# Fitting a nanobody to an HPt domain

How can a binder cover exposed hydrophobic side chains while satisfying the charged and polar groups beside them? That is the problem posed by a largely helical site on an HPt domain-containing protein from Endozoicomonas, where leucine, isoleucine and methionine lie among acidic residues.

Target sequence: MIDLGNLQQLTEGDAPLMKTLLDEFLNTTEEDLKCLDTAVEHEKSSEIASLAHRIKGSSMIVGASQLIQLTTELEEAGKQAENDKFSALLSDIRKCYNGVSEAIRNL

Starting nanobody (VHH) sequence: QLQLVESGGGLVQAGGSLRLSCTASGSTLAMGWFRQGPGKEREFVASITSSGTSIYYVDSVKGRFTISRDNAKNTLYLQMNSLKSEDTAVYYCAAVTIDDLQLRLHWGKGTRVTVSS

Predicted complex (target, then binder):
Amino acid sequence: MIDLGNLQQLTEGDAPLMKTLLDEFLNTTEEDLKCLDTAVEHEKSSEIASLAHRIKGSSMIVGASQLIQLTTELEEAGKQAENDKFSALLSDIRKCYNGVSEAIRNL
Amino acid sequence: QLQLVESGGGLVQAGGSLRLSCTASGSTLAMGWFRQGPGKEREFVASITSSGTSIYYVDSVKGRFTISRDNAKNTLYLQMNSLKSEDTAVYYCAAVTIDDLQLRLHWGKGTRVTVSS
Repeated sequence: MIDLGNLQQLTEGDAPLMKTLLDEFLNTTEEDLKCLDTAVEHEKSSEIASLAHRIKGSSMIVGASQLIQLTTELEEAGKQAENDKFSALLSDIRKCYNGVSEAIRNL
Repeated sequence: QLQLVESGGGLVQAGGSLRLSCTASGSTLAMGWFRQGPGKEREFVASITSSGTSIYYVDSVKGRFTISRDNAKNTLYLQMNSLKSEDTAVYYCAAVTIDDLQLRLHWGKGTRVTVSS
């Protein structure tokens, strides 16, 4: 689920500028997710928190509230070194991201 | 507080070329050019993502204008070729940033382009 209300308000409905920002979200989040895969595999909790924070920020572009919530949970788990939570949260984040990216592609 | 400084505007004959520059004081998510002709509303011209991988143009400038950026210098460019009188406008640099979970749109002061017959 995405909410483009803030993006539409910011851009004053300019479709090319909105497309530019949506592309920016997809590109940066896909890169961050690749880095997050590696960080979770190696249990680098500080790096996991940092990457989750970056994805949370990018998710604000598209108003992806569930992705924001999940990345907040992963960020906190990383800060607390709750290693047993990393794999499940990453799986949930990827599932959510797949739905978000599908919604953006079908616009 | 992001600063955007445009340069490169001026008077040019139809068919001529100009290159606009815009230097940003910091990192941006996206940058673009807008223009406002006499008595008209501001319109989109071109945009580019921070990575340079996604570029958009308004149809009236495709094939004549090229947007690019140099991330090492935080500088955005617009190469304008085959200029027409309808390209006469004040050109504004625009940039989008995200700060504390809020998106912000920033505008430069503009640079005037006049295309004479």

All structures here are models, and the effects on binding are computed from them rather than measured. Residues are numbered sequentially along each chain, without an antibody numbering scheme. Each trial mutates the binder and is compared with the parent, the best design so far.

## Trial 1

What does A30W do in the binder's first loop?

Result: Predicted binding is sharply reduced. Ala30 only grazes target Thr20 and Leu21, and with tryptophan the binder cannot be placed reliably. The indole is probably too large to fit against this helix, and Ala30 stays.

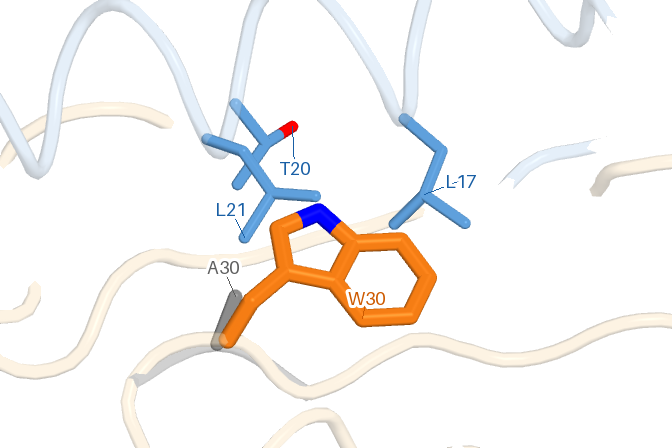
A30W laid onto the parent's pose, with the old side chain gray, the new one orange and target Leu17, Thr20 and Leu21 blue. Each close-up shows one of several predicted models, with close polar atoms joined by dashes; the description keeps to bonds found in a majority of the models.

## Trial 2

How do S47L and V96I fare together?

Result: Computed binding goes down steeply. Ser47 hydrogen-bonds to target Thr20, while Val96 rests against target Leu21. The variant has no dependable pose. Losing the hydroxyl or adding bulk at either position could be responsible, and neither mutation is kept.

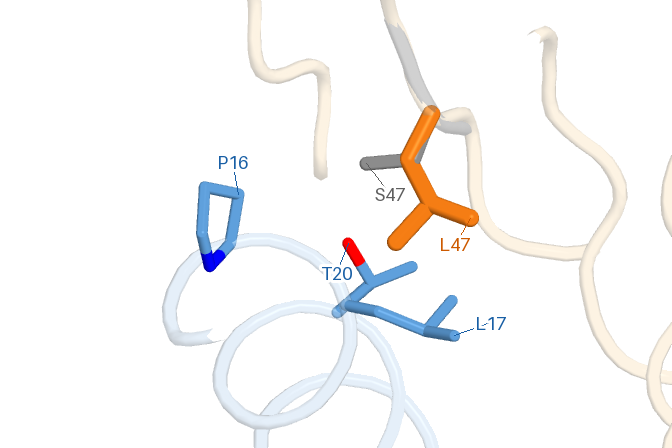
S47L laid onto the parent's pose, beside target Pro16, Leu17 and Thr20.

## Trial 3

What follows from pairing T49N with L101Y?

Result: Predicted binding is greatly improved, making this the new parent. In the third loop, Leu101 meets only target Met60, whereas Tyr101 also covers Lys56 and Gly57 and hydrogen-bonds to His53. Asn49 lies more loosely against target Thr20 and Glu24 than threonine does.

The first loop also engages: binder Leu29 reaches target Glu24, and Ala30 gains contact with target Leu21 and a backbone hydrogen bond to Glu24. Neither mutation can be credited alone.

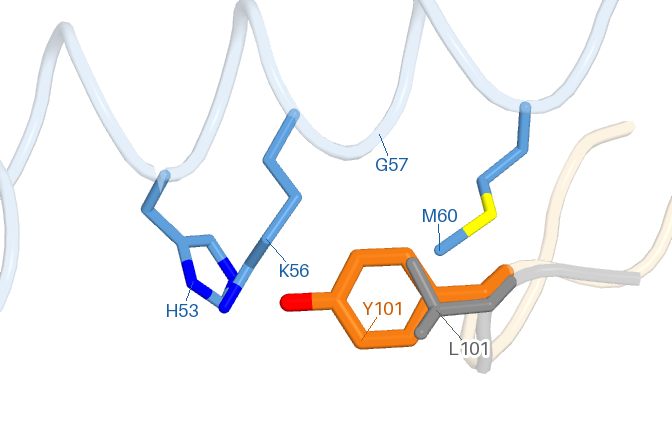
L101Y beside target His53, Lys56, Gly57 and Met60.

## Trial 4

How does A30W behave in this parent?

Result: Again, computed binding goes far down. Ala30 now nestles against target Leu21 with a backbone bond to Glu24, and tryptophan yields no trustworthy pose. The close approach appears to need a small residue, so alanine remains.

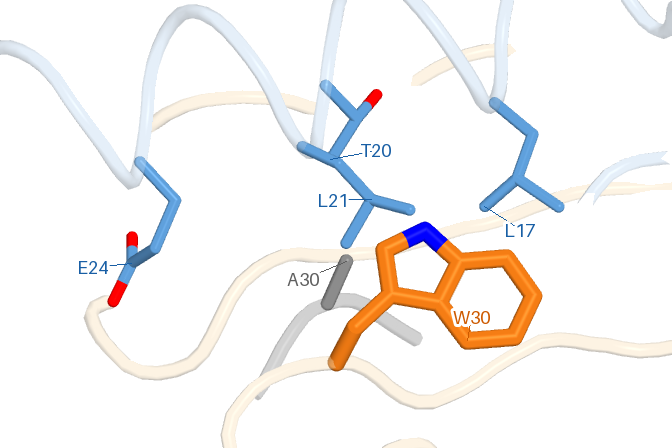
A30W beside target Leu17, Thr20, Leu21 and Glu24.

## Trial 5

What happens with I55T and Y101D?

Result: The pair leaves predicted binding greatly reduced and is dropped. No reliable pose emerges. Ile55 has no consistent target contact, while Tyr101 spans target His53, Lys56, Gly57 and Met60. A short, charged aspartate plausibly covers that patch poorly, though I55T may contribute.

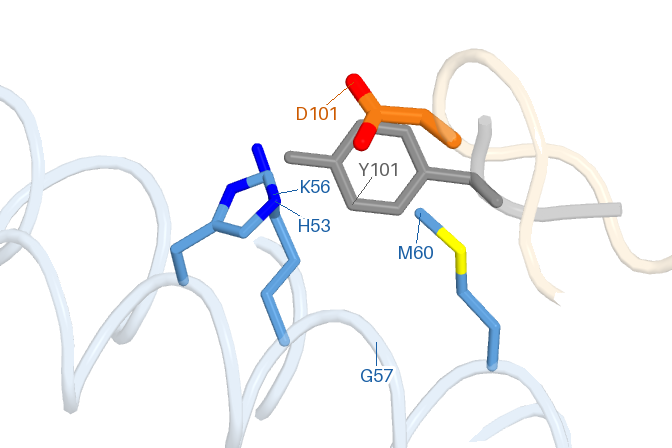
Y101D beside target His53, Lys56, Gly57 and Met60.

## Trial 6

What is the effect of S50T in the second loop?

Result: Computed binding goes down, so serine stays. Threonine preserves both hydrogen bonds to target Glu24, but binder Leu29 loses that residue, and Tyr101 loses target His53 and Gly57. The added methyl may shift how the binder sits.

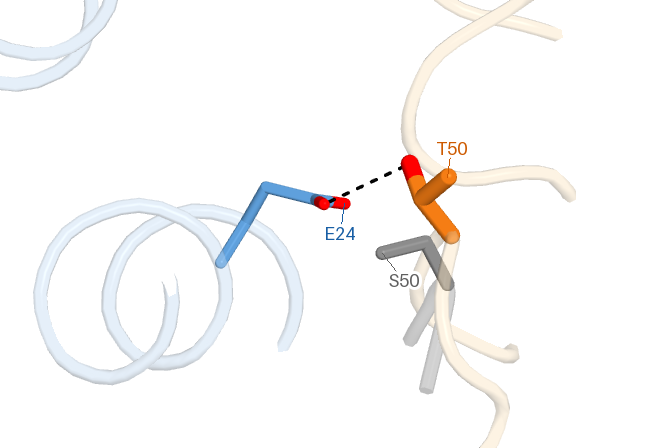
S50T beside target Glu24.

## Trial 7

How does the neighbouring mutation S51A fare?

Result: Predicted binding is essentially unchanged, and the parent stands. Ser51 merely brushes target Asn27 and alanine makes no lasting contact, suggesting that this hydroxyl contributes little.

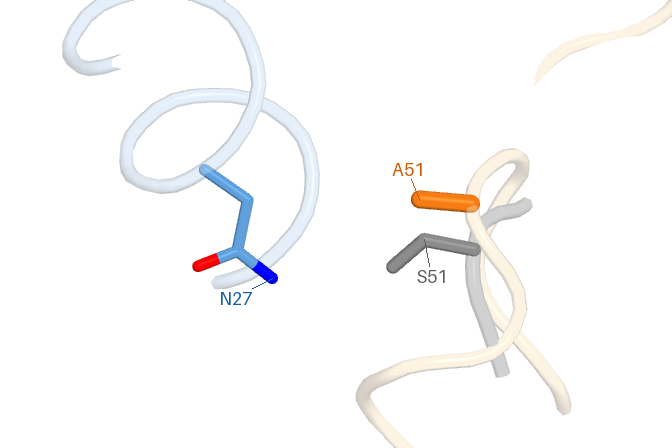
S51A beside target Asn27.

## Trial 8

What do S54Y and L103I do together?

Result: Computed binding goes down sharply, and both are discarded. Ser54 hydrogen-bonds to target Asp23, and Leu103 lies against target Leu10 and Ile61. Tyrosine might crowd the polar contact, or isoleucine's branching might fit poorly, but the variant's pose is too uncertain to tell.

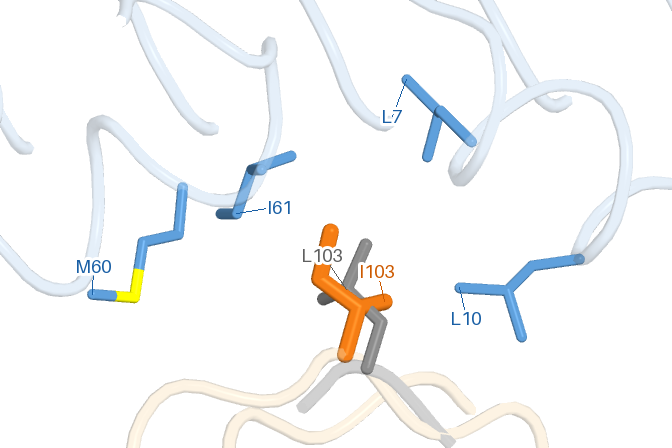
L103I beside target Leu7, Leu10, Met60 and Ile61.

## Trial 9

What comes of combining A30P and Y101L?

Result: Predicted binding is reduced, leaving the parent in place. Pro30 touches target Thr20, Leu21 and Glu24 but loses the backbone bond to Glu24, consistent with proline's lack of an amide hydrogen. Of tyrosine's target partners, Leu101 retains only Met60. This trial cannot separate the two effects.

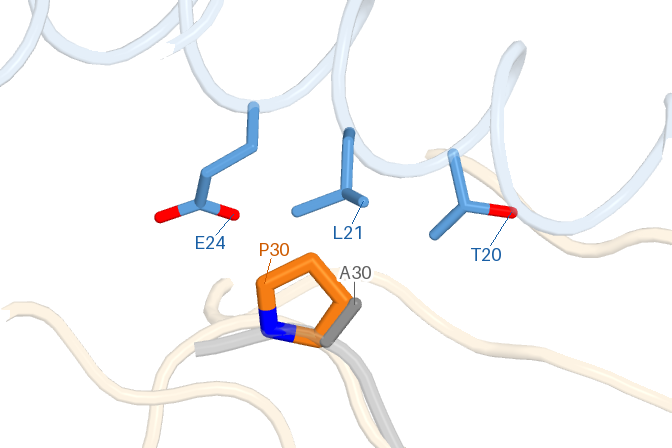
A30P beside target Thr20, Leu21 and Glu24.

## Trial 10

What does L103P do in the third loop?

Result: Computed binding goes up, and the variant becomes the parent. Leucine contacts target Leu10 and Ile61, while proline settles against Met60 and Ile61. Binder Ile98 gains target Gly57 and Ile61, and binder Phe34 gains target Leu17. Proline's constrained backbone may shape the loop for broader hydrophobic contact.

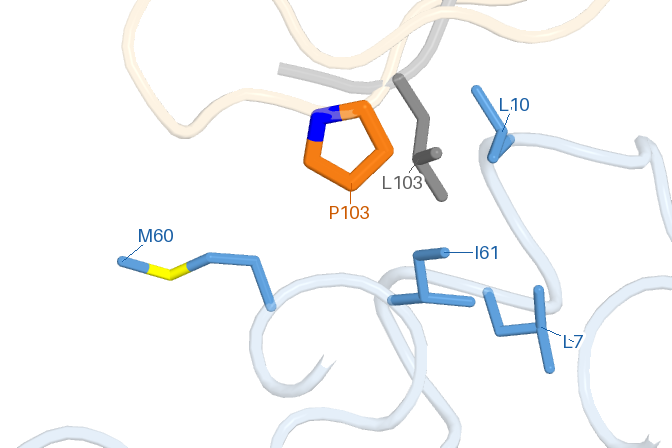
L103P beside target Leu7, Leu10, Met60 and Ile61.

## Trial 11

How does the second loop respond to T53S?

Result: Predicted binding is about unchanged, so Thr53 remains. Its hydrogen bond to target Asn27 gives way to a glancing contact with serine, which suggests that the bond is dispensable.

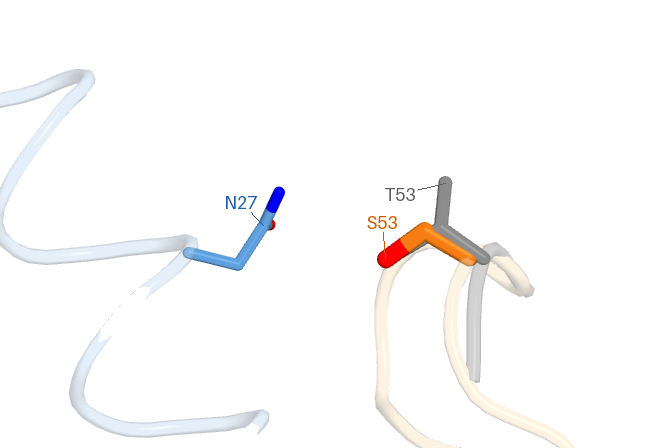
T53S beside target Asn27.

## Trial 12

What does Y101L do on its own?

Result: Predicted binding is improved, and Leu101 is carried forward. The hydrogen bond to target His53 and the contact with Gly57 disappear, yet leucine lies against His53, Lys56 and Met60. In earlier designs it reaches only Met60, so binder Pro103 may position it better. A side chain's value can depend on its neighbours.

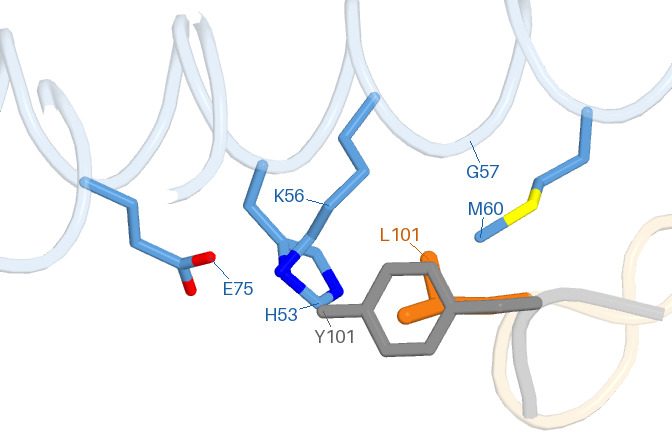
Y101L beside target His53, Lys56, Gly57, Met60 and Glu75.

## Trial 13

What is the effect of L29Y in the first loop?

Result: Computed binding goes down, and leucine stays. Tyrosine keeps target Glu24 and adds Ile61. Binder Leu105 gains target Thr11 and Glu12, and binder Trp107 hydrogen-bonds to Glu12. However, Leu101 loses target His53 and Lys56, which may outweigh those additions.

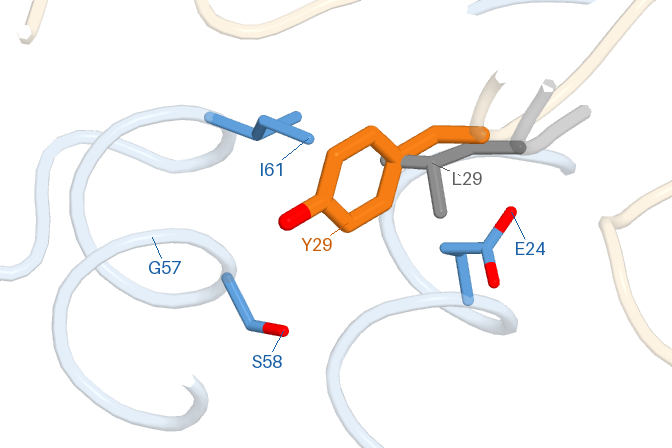
L29Y beside target Glu24, Gly57, Ser58 and Ile61.

## Trial 14

How does L101Q compare with the parent?

Result: With glutamine, predicted binding is reduced. It holds target Met60 but gives up His53 and Lys56. A polar amide probably suits their ring and methylene surfaces less well than leucine, which is retained.

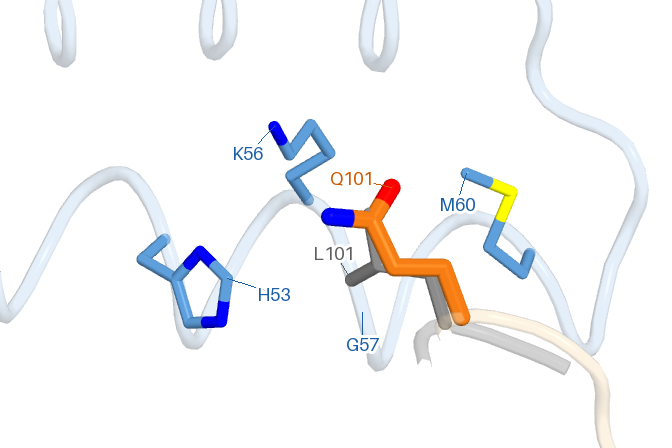
L101Q beside target His53, Lys56, Gly57 and Met60.

## Trial 15

What happens with L105F, late in the third loop?

Result: Computed binding goes down greatly, so the parent stands. Both side chains contact target Leu10 and Leu17, but binder Phe34 loses target Asp14. The ring may be too bulky, although the contacts do not explain so large an effect.

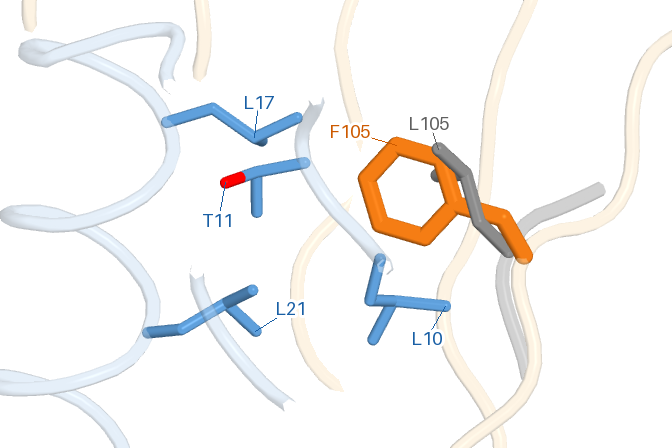
L105F beside target Leu10, Thr11, Leu17 and Leu21.

## Trial 16

What about L105I at the same position?

Result: This leaves predicted binding roughly unchanged, and Leu105 is kept. Isoleucine touches target Leu10 but not Leu17, and binder Pro103 loses a contact it makes with Leu10 in the parent. An aliphatic residue of the same size seems to be tolerated.

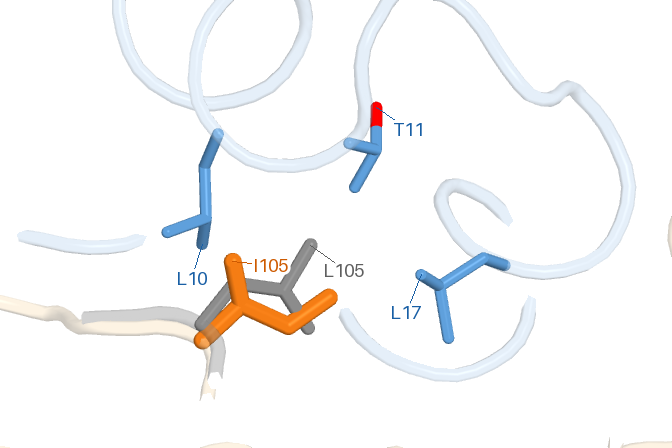
L105I beside target Leu10, Thr11 and Leu17.

## Trial 17

What does R104S do in the third loop?

Result: Predicted binding is strongly reduced, and the mutation is dropped. Arg104 only skims target Leu10. With serine the binder adopts a different pose, placing this position lightly against target Gly57 and Ile61. Direct contacts do not explain the loss; arginine may support the loop's shape.

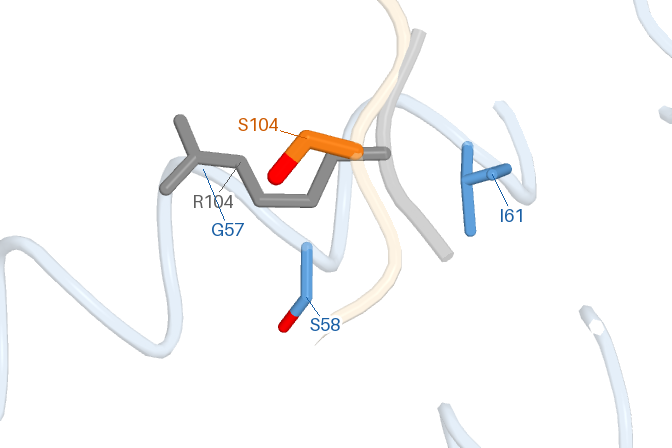
R104S with the parent laid onto the new pose, beside target Gly57, Ser58 and Ile61.

## The best design

The trial 12 variant ranks highest, with a confidently modelled interface and predicted binding greatly improved over the start. It carries T49N and L103P, with position 101 back at leucine.

Final sequence: QLQLVESGGGLVQAGGSLRLSCTASGSTLAMGWFRQGPGKEREFVASINSSGTSIYYVDSVKGRFTISRDNAKNTLYLQMNSLKSEDTAVYYCAAVTIDDLQPRLHWGKGTRVTVSS

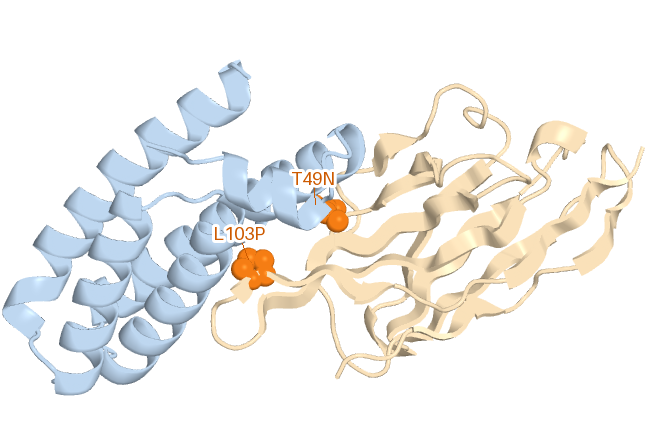
The final complex, with the target pale blue, the binder pale orange and the side chains changed by T49N and L103P as orange spheres.

## What this target wants

The predictions favor a compact hydrophobic third loop. Binder Val96, Ile98, Pro103 and Leu105 together cover target Leu10, Leu17, Leu21, Gly57, Met60 and Ile61. Alongside Pro103, leucine is preferred over tyrosine or glutamine at 101, while 105 accepts leucine or isoleucine.

Along the target's polar stretch, the models favor hydrogen bonds from binder Ser47 to Thr20, Ser54 and Tyr56 to Asp23, and Ala30 and Ser50 to Glu24. Binder Leu29 and Asn49 also rest against Glu24. At the target's loop, binder Arg42 forms a salt bridge with Glu12, and Phe34 and Phe44 cover Asp14, though no trial tests these positions.

The predictions argue against aromatic bulk at binder positions 29, 30 and 105, threonine at 50, and serine in place of Arg104. Leu47, Tyr54 and Asp101 are suspect only from paired mutations, while positions 51 and 53 tolerate the small substitutions tried.